# Side-chain swaps in a minibinder against a cyanobacterial DUF2949 protein

The target is a DUF2949 domain-containing protein from Cyanophyceae.

Target sequence: MTIHTKQGGELQMSPSTYSRLIHFLQEDLSISAASLAVALRHREQDPGPLPMILWQYGLITLDQLEQIYDWMESA

Starting binder, an 84-residue miniprotein: SDEEEEEKVLEVMNQMIEQIINGIKNIDDPKELEKVKILFNDKVFKIMLSEYAEENGVDYSDDDLKEFRKKLMEQIDELIEKAQ

Folding the sequences together gives this model.
Amino acid sequence: MTIHTKQGGELQMSPSTYSRLIHFLQEDLSISAASLAVALRHREQDPGPLPMILWQYGLITLDQLEQIYDWMESA
Amino acid sequence: SDEEEEEKVLEVMNQMIEQIINGIKNIDDPKELEKVKILFNDKVFKIMLSEYAEENGVDYSDDDLKEFRKKLMEQIDELIEKAQ
């Protein structure tokens, strides 16, 4: 299962949470598709939640990491 | 059975904790590690645990949540102590 972008036409399962996360990252935090691709590549070798990988590789700030989790709690 | 589900919950939670620790074990700054502890509050930990639990088809209790968050905090505290 790869990342689903904003469309998420069939939002029926746990992976749909990642599609909504990707949309939030791109639209609200302006994270580029290239940066997301980098993080997803590293996710295969660096275990952990996607937001932690983004932060670990300097693709988001700690403040943005907090915003991601605030969004996850409210969504 | 209840025992089989409990073992799955433990497995999933330990796996998640290990993944988080592996992601931050290279952080040498104790102030950054403290910020990570603040970020992984009850709410955030529940969101992450729910993702892993749903994928594995298991349920967890509030006591499970508290126990495993405490384990995470203890392991981060060990990293902070080591970094000092």

The target site combines a loop spanning D46 to P49, a helical stretch with M52, W55, Q56 and Y57, and a helical face running from L62 to E73. All structures and binding outcomes here are computed predictions, not measurements. Every swap is made in the binder, on the best design so far.

## 1. I27F/K43Q/E51K

With I27F/K43Q/E51K, the design ranks lower than the start. Neither sequence is placed on the target with confidence, so contacts cannot explain the difference. The start is kept.

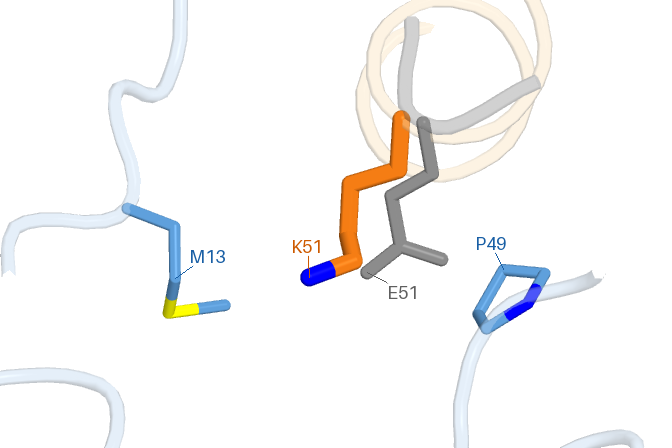
E51K near target M13 and P49, with the old binder laid onto the new pose, the old side chain gray, the new one orange and target residues blue. Dashes in these pictures mark polar contacts in a single prediction; the discussion ignores those that don't recur across predictions.

## 2. N26R/E54Q/Y60L

N26R/E54Q/Y60L is predicted to strengthen binding and becomes the best design so far. A defined binding mode now appears. R26, on the binder's first helix, lies against target Q56 and hydrogen-bonds to its backbone, a role suited to arginine's long reach. Binder Q54, on the third helix, rests on target Q12, while loop residue L60 makes no lasting contact. No single swap can be credited.

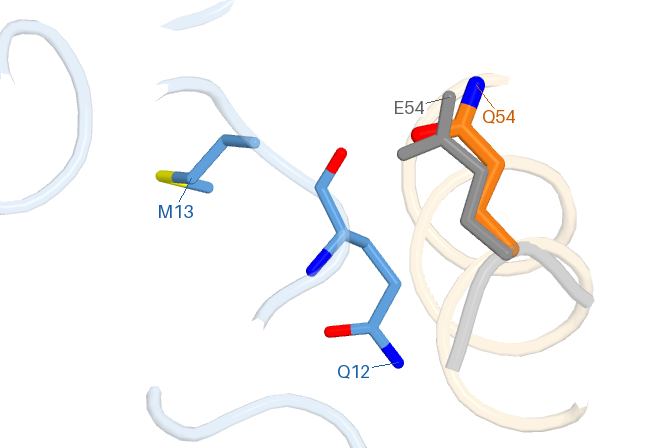
E54Q beside target Q12 and M13, with the old binder laid onto the new pose.

## 3. Q19S/E51Q/E55M

Computed binding goes up with Q19S/E51Q/E55M, and all three swaps carry forward. Binder Q19 only grazes the target, whereas the shorter serine hydrogen-bonds to target Q56. Binder Q51 keeps the glutamate's contact with target P49 and adds packing and a hydrogen bond with target Y69. Methionine replaces a barely engaged glutamate and covers target P47, G48 and P49, an uncharged stretch that plausibly prefers a nonpolar partner. Binder Y52 also gains target M52.

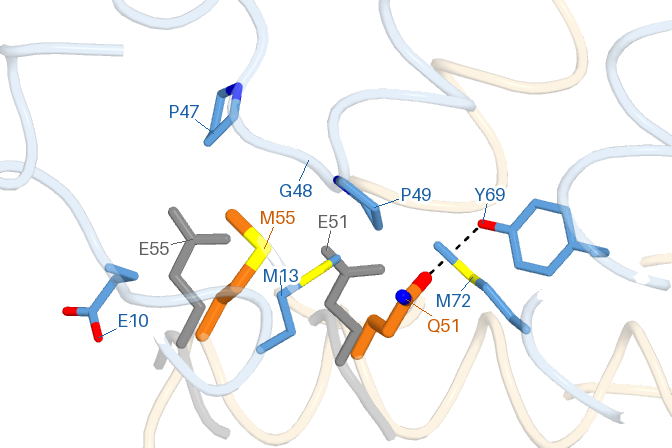
E51Q and E55M with target P47, G48, P49 and Y69.

## 4. R26H/L39W/M48D

R26H/L39W/M48D scores far below the best design so far, and the model can no longer place it reliably. Histidine may be too short for arginine's bond to the target Q56 backbone. Tryptophan may crowd the spot where binder L39, on the second helix, meets target L65 and E66. Aspartate brings charge to where binder M48 lies on the hydrophobic target M52 and Y69.

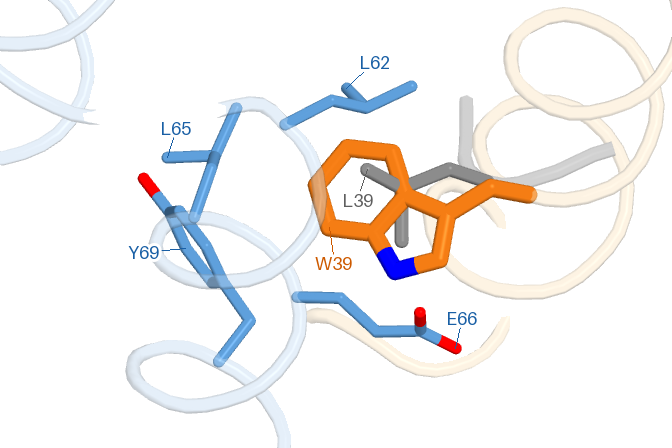
L39W near target L65 and E66, with the variant laid onto the earlier design's pose.

## 5. S19D/F40M/Y52F

S19D/F40M/Y52F is predicted to weaken binding sharply, leaving no dependable pose. Aspartate adds charge where binder S19 bonds to target Q56, and methionine removes the loop ring that sits on target M52 and W55. Binder Y52, which covers target G48, P49 and M52, loses only its hydroxyl. Which change does the damage is unresolved.

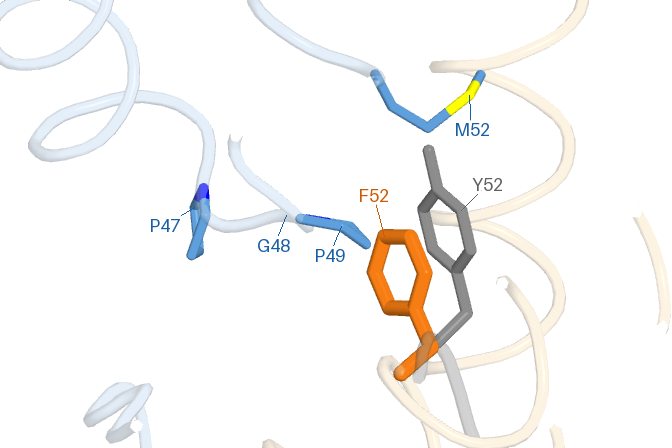
Y52F with target P47, G48, P49 and M52.

## 6. R26Y/V36I/K43N

The R26Y/V36I/K43N variant ranks lower. Tyrosine loses the arginine's contacts with target Q56 and Y57. On the second helix, binder I36 keeps target L62 but not W55, which binder I24 now touches. On the third, binder N43 still hydrogen-bonds to target E73, but a neutral amide cannot replace the lysine's salt bridge.

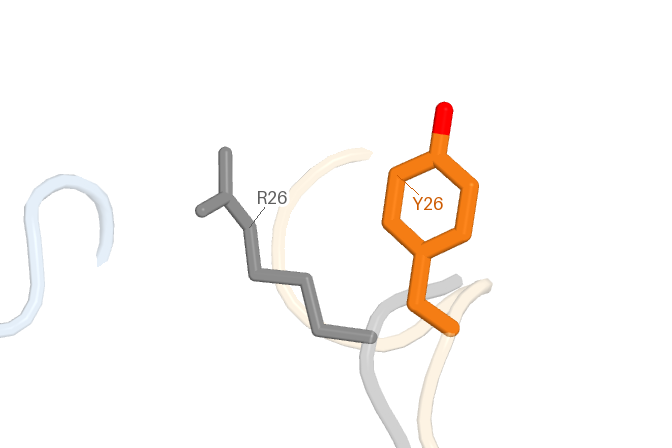
R26Y, with the old binder laid onto the new pose and no target residue close enough to draw.

## 7. K43L/V44F/Y52R

By the model, K43L/V44F/Y52R is less likely to bind. The binder shifts, and its L43 rests on target E66 instead of pairing with E73. Binder F44 loses the valine's contact with target Y69, and binder R52 leaves the nonpolar patch that tyrosine covers. The first helix gains packing on target P49, M52 and W55, apparently too little to offset the third helix's losses at target Y69 and E73.

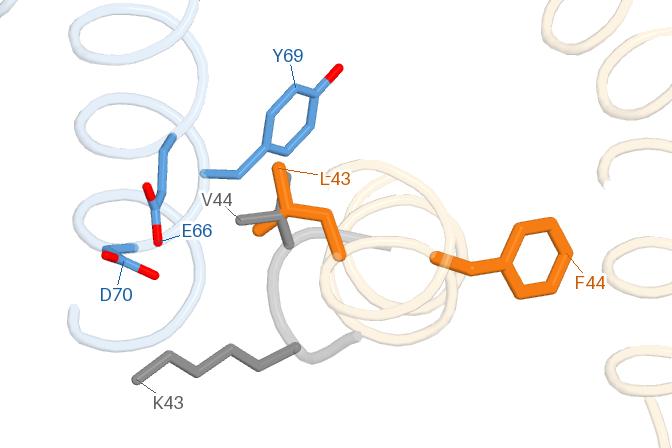
K43L and V44F near target E66, Y69 and D70, with the old binder laid onto the new pose.

## 8. I27M/K35Y/Y52T

Computed binding drops steeply with I27M/K35Y/Y52T, and the placement becomes uncertain. Binder I27 and K35 only brush the target, at W55 and at L62 and D63 respectively. Y52T is therefore the likeliest cause, since threonine is too small to span target G48, P49 and M52 as tyrosine does.

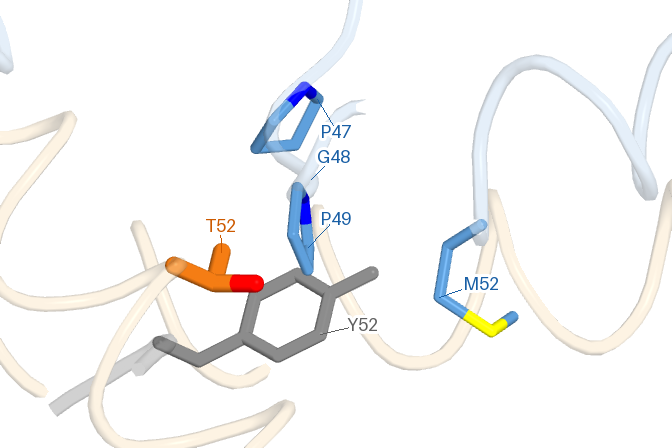
Y52T with target P47, G48, P49 and M52.

## 9. Q15K/Q51E

Q15K/Q51E scores below the best design so far. On the first helix, lysine gives up the glutamine's contact with target P47. Binder E51 retains target P49 but loses Y69, hydrogen bond included, echoing trial 3 and suggesting that a neutral amide fits better here. The pose moves, separating binder R26 from target Y57 and binder Y52 from target M52.

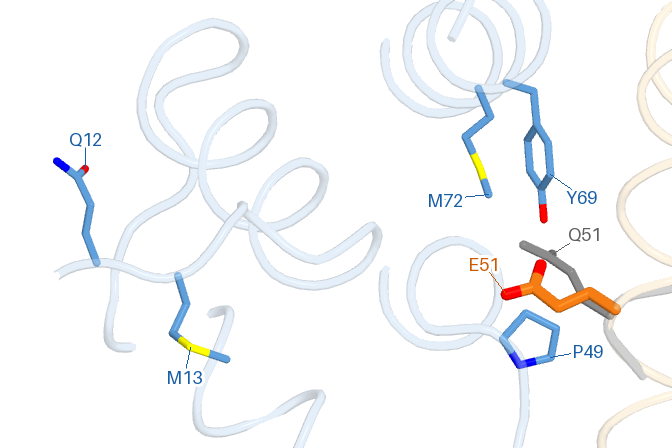
Q51E with target P49, Y69 and M72.

## 10. N22T/I24Q/F40W

N22T/I24Q/F40W is predicted to weaken binding. Binder T22 and Q24 settle against target Q56 and W55 respectively, which their predecessors only skim. Binder W40 keeps target M52 and trades W55 for L65, while binder I20 and I27 gain contacts. The contacts do not account for the decline.

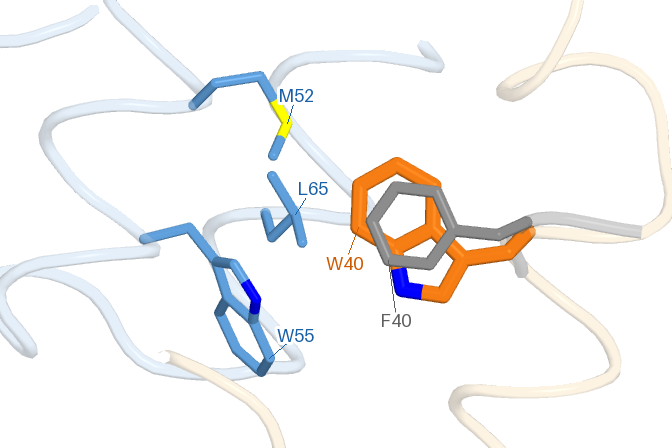
F40W with target M52, W55 and L65.

## 11. K43Y/I47V/Y52G

K43Y/I47V/Y52G ranks far lower, with no reliable placement. All three swaps alter the contact face of the binder's third helix. Tyrosine removes the charge that pairs with target E73, and valine shortens a side chain resting on target Y69 and E73. Glycine removes the ring over target G48, P49 and M52, and may also destabilize the helix.

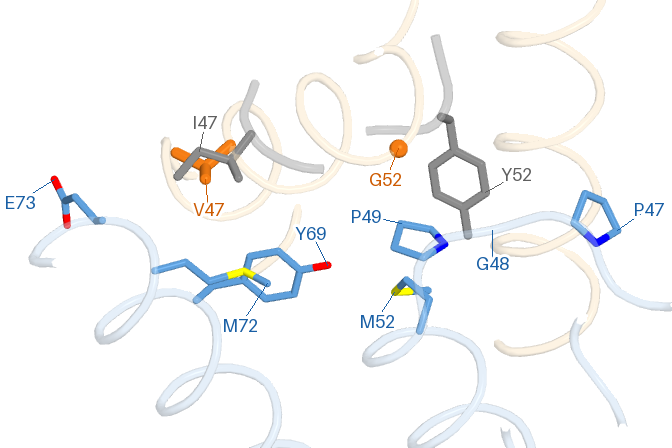
Y52G and I47V with target P49, M52, Y69 and E73.

## 12. I24A/S50G

With I24A/S50G, computed binding rises greatly, giving a new best design so far. Position 24 skims target W55 before and after, and position 50 has no stable contact either way. The changes lie elsewhere: binder S19 adds packing on target Q56 and a hydrogen bond to the target M52 backbone, and the backbone of binder I20 bonds to target W55. Binder F40 loses that tryptophan. The smaller alanine may let the first helix sit closer, though its effect is not separated from the glycine's.

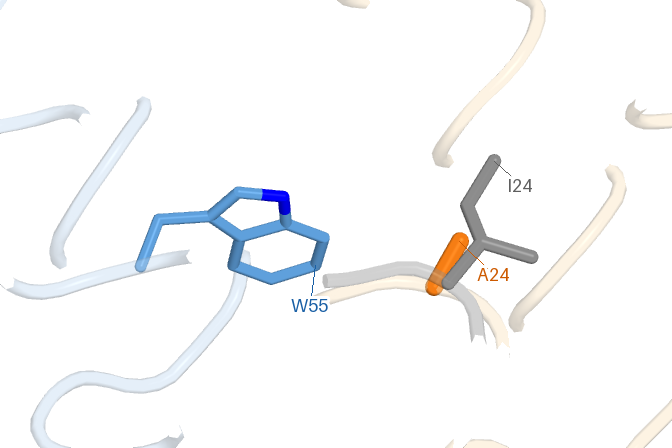
I24A beside target W55.

## 13. I20V/M55I/F68A

I20V/M55I/F68A scores above the best design so far and replaces it. Binder V20 keeps the backbone bond to target W55 and adds packing on target M52. Binder I55 covers target P47 as well as G48 and P49, and binder Q15 gains a hydrogen bond to the target P47 backbone. Position 68, on the fourth helix, has no lasting contact as either residue. A snugger fit at the target loop may outweigh the packing lost by binder N22, L39 and F40.

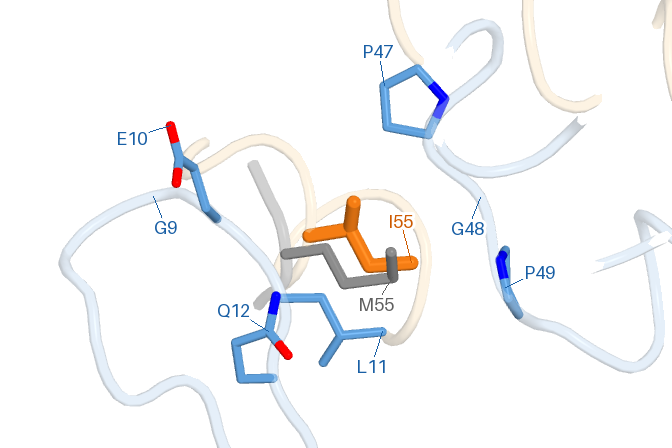
M55I with target L11, P47, G48 and P49.

## 14. R26Y/F40R

R26Y/F40R is less likely to bind, by the model. As in trial 6, tyrosine fails to reproduce the arginine's contacts, here with target Q56, Y57 and G58. Charged R40 leaves target M52, a natural partner for phenylalanine, and binder S19 loses its hydrogen bonds. New second-helix contacts, including a salt bridge from binder K35 to target D63, do not appear to compensate.

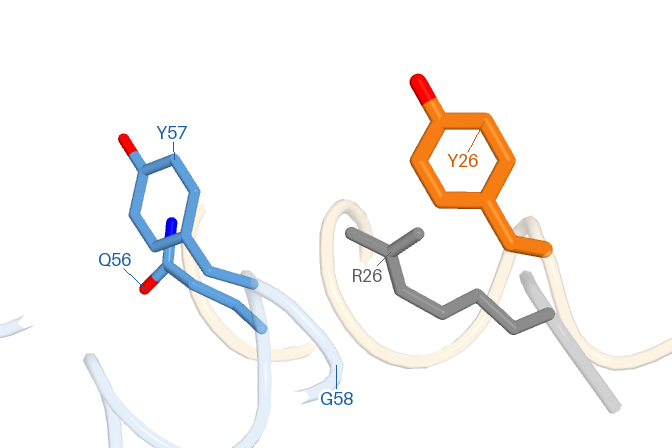
R26Y with target Q56, Y57 and G58.

## 15. E32N/K35M/I47D

Computed binding goes down with E32N/K35M/I47D. Binder positions 32 and 35 remain marginal neighbours of target L62, so suspicion falls on I47D. Aspartate loses the isoleucine's packing on target Y69 and puts negative charge near target E73. Binder K43 also parts from E73, and binder Q51 loses its hydrogen bond to Y69.

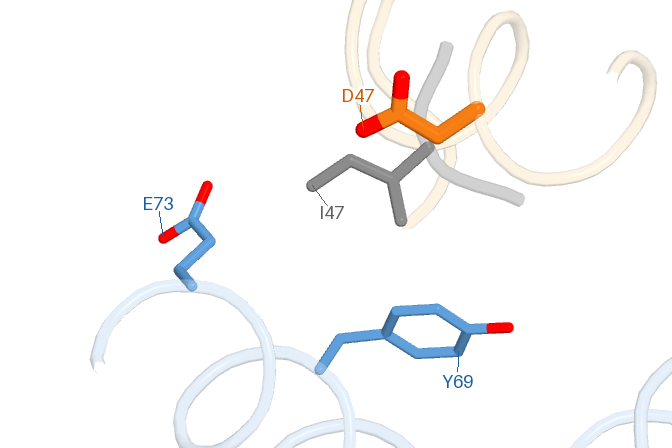
I47D with target Y69 and E73.

## 16. V44H/I55V/G57T

V44H/I55V/G57T ranks far lower. Binder H44 keeps target Y69 and adds hydrogen bonds to target D70 and E73, and binder K43 forms a salt bridge with E73. However, the shorter binder V55 retains only target P47, losing G48 and P49, and the first helix loses its hydrogen bonds to target M52 and W55. Binder T57 makes no lasting contact, but may strain a loop that held glycine. The polar gains seem unable to cover these losses.

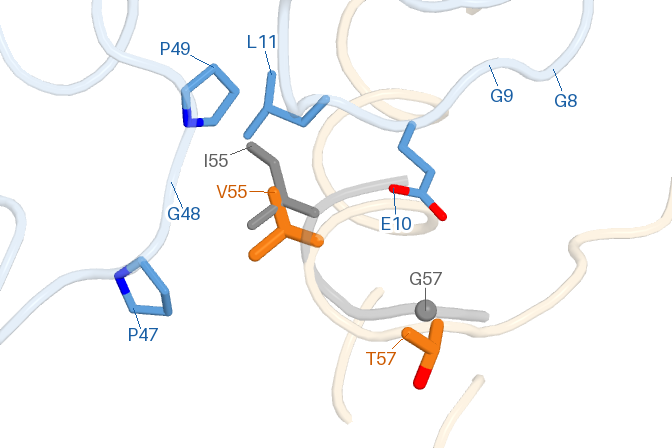
I55V and G57T with target L11, P47, G48 and P49.

## The final design

The best design overall comes from trial 13. It ranks far above the start, has a confidently predicted interface, and carries Q19S/I20V/I24A/N26R/S50G/E51Q/E54Q/E55I/Y60L/F68A.

Final sequence: SDEEEEEKVLEVMNQMIESVINGAKRIDDPKELEKVKILFNDKVFKIMLGQYAQINGVDLSDDDLKEARKKLMEQIDELIEKAQ

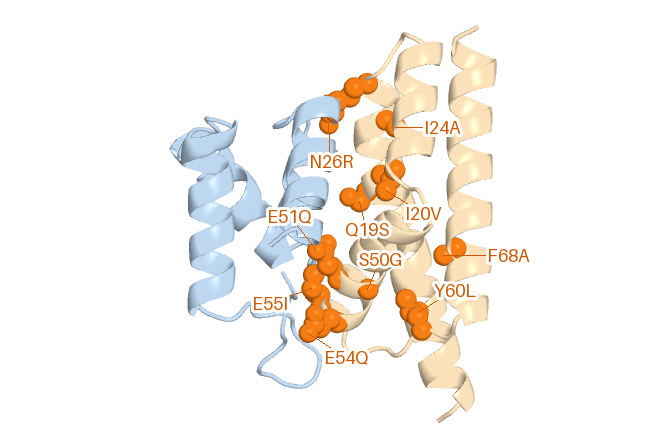
The final complex, with the target pale blue, the binder pale orange and side chains that differ from the start as orange spheres.

## What the target wants

Because swaps come in groups, these preferences are inferences. The predictions favor hydrophobic cover from the binder's third helix: Y52 over target G48, P49 and M52, a nonpolar side chain larger than valine at binder position 55, and V44, I47 and M48 against target Y69. Neutral Q51 hydrogen-bonds to that tyrosine, and K43 lies against target E73. Binder V36, L39 and F40 extend the packing across target W55, L62, L65 and M52.

On the first helix, the predictions favor small residues at binder positions 19, 20 and 24, with hydrogen bonds from S19 and the V20 backbone to target M52, W55 and Q56. Binder Q15 and R26 flank them, reaching the backbones of target P47 and Q56.

The predictions disfavor acidic residues at binder positions 19, 47, 48 and 51, and every tested replacement of R26, F40, K43, V44 or Y52. Extra contacts at the edge of the site do not appear to make up for loosening its center.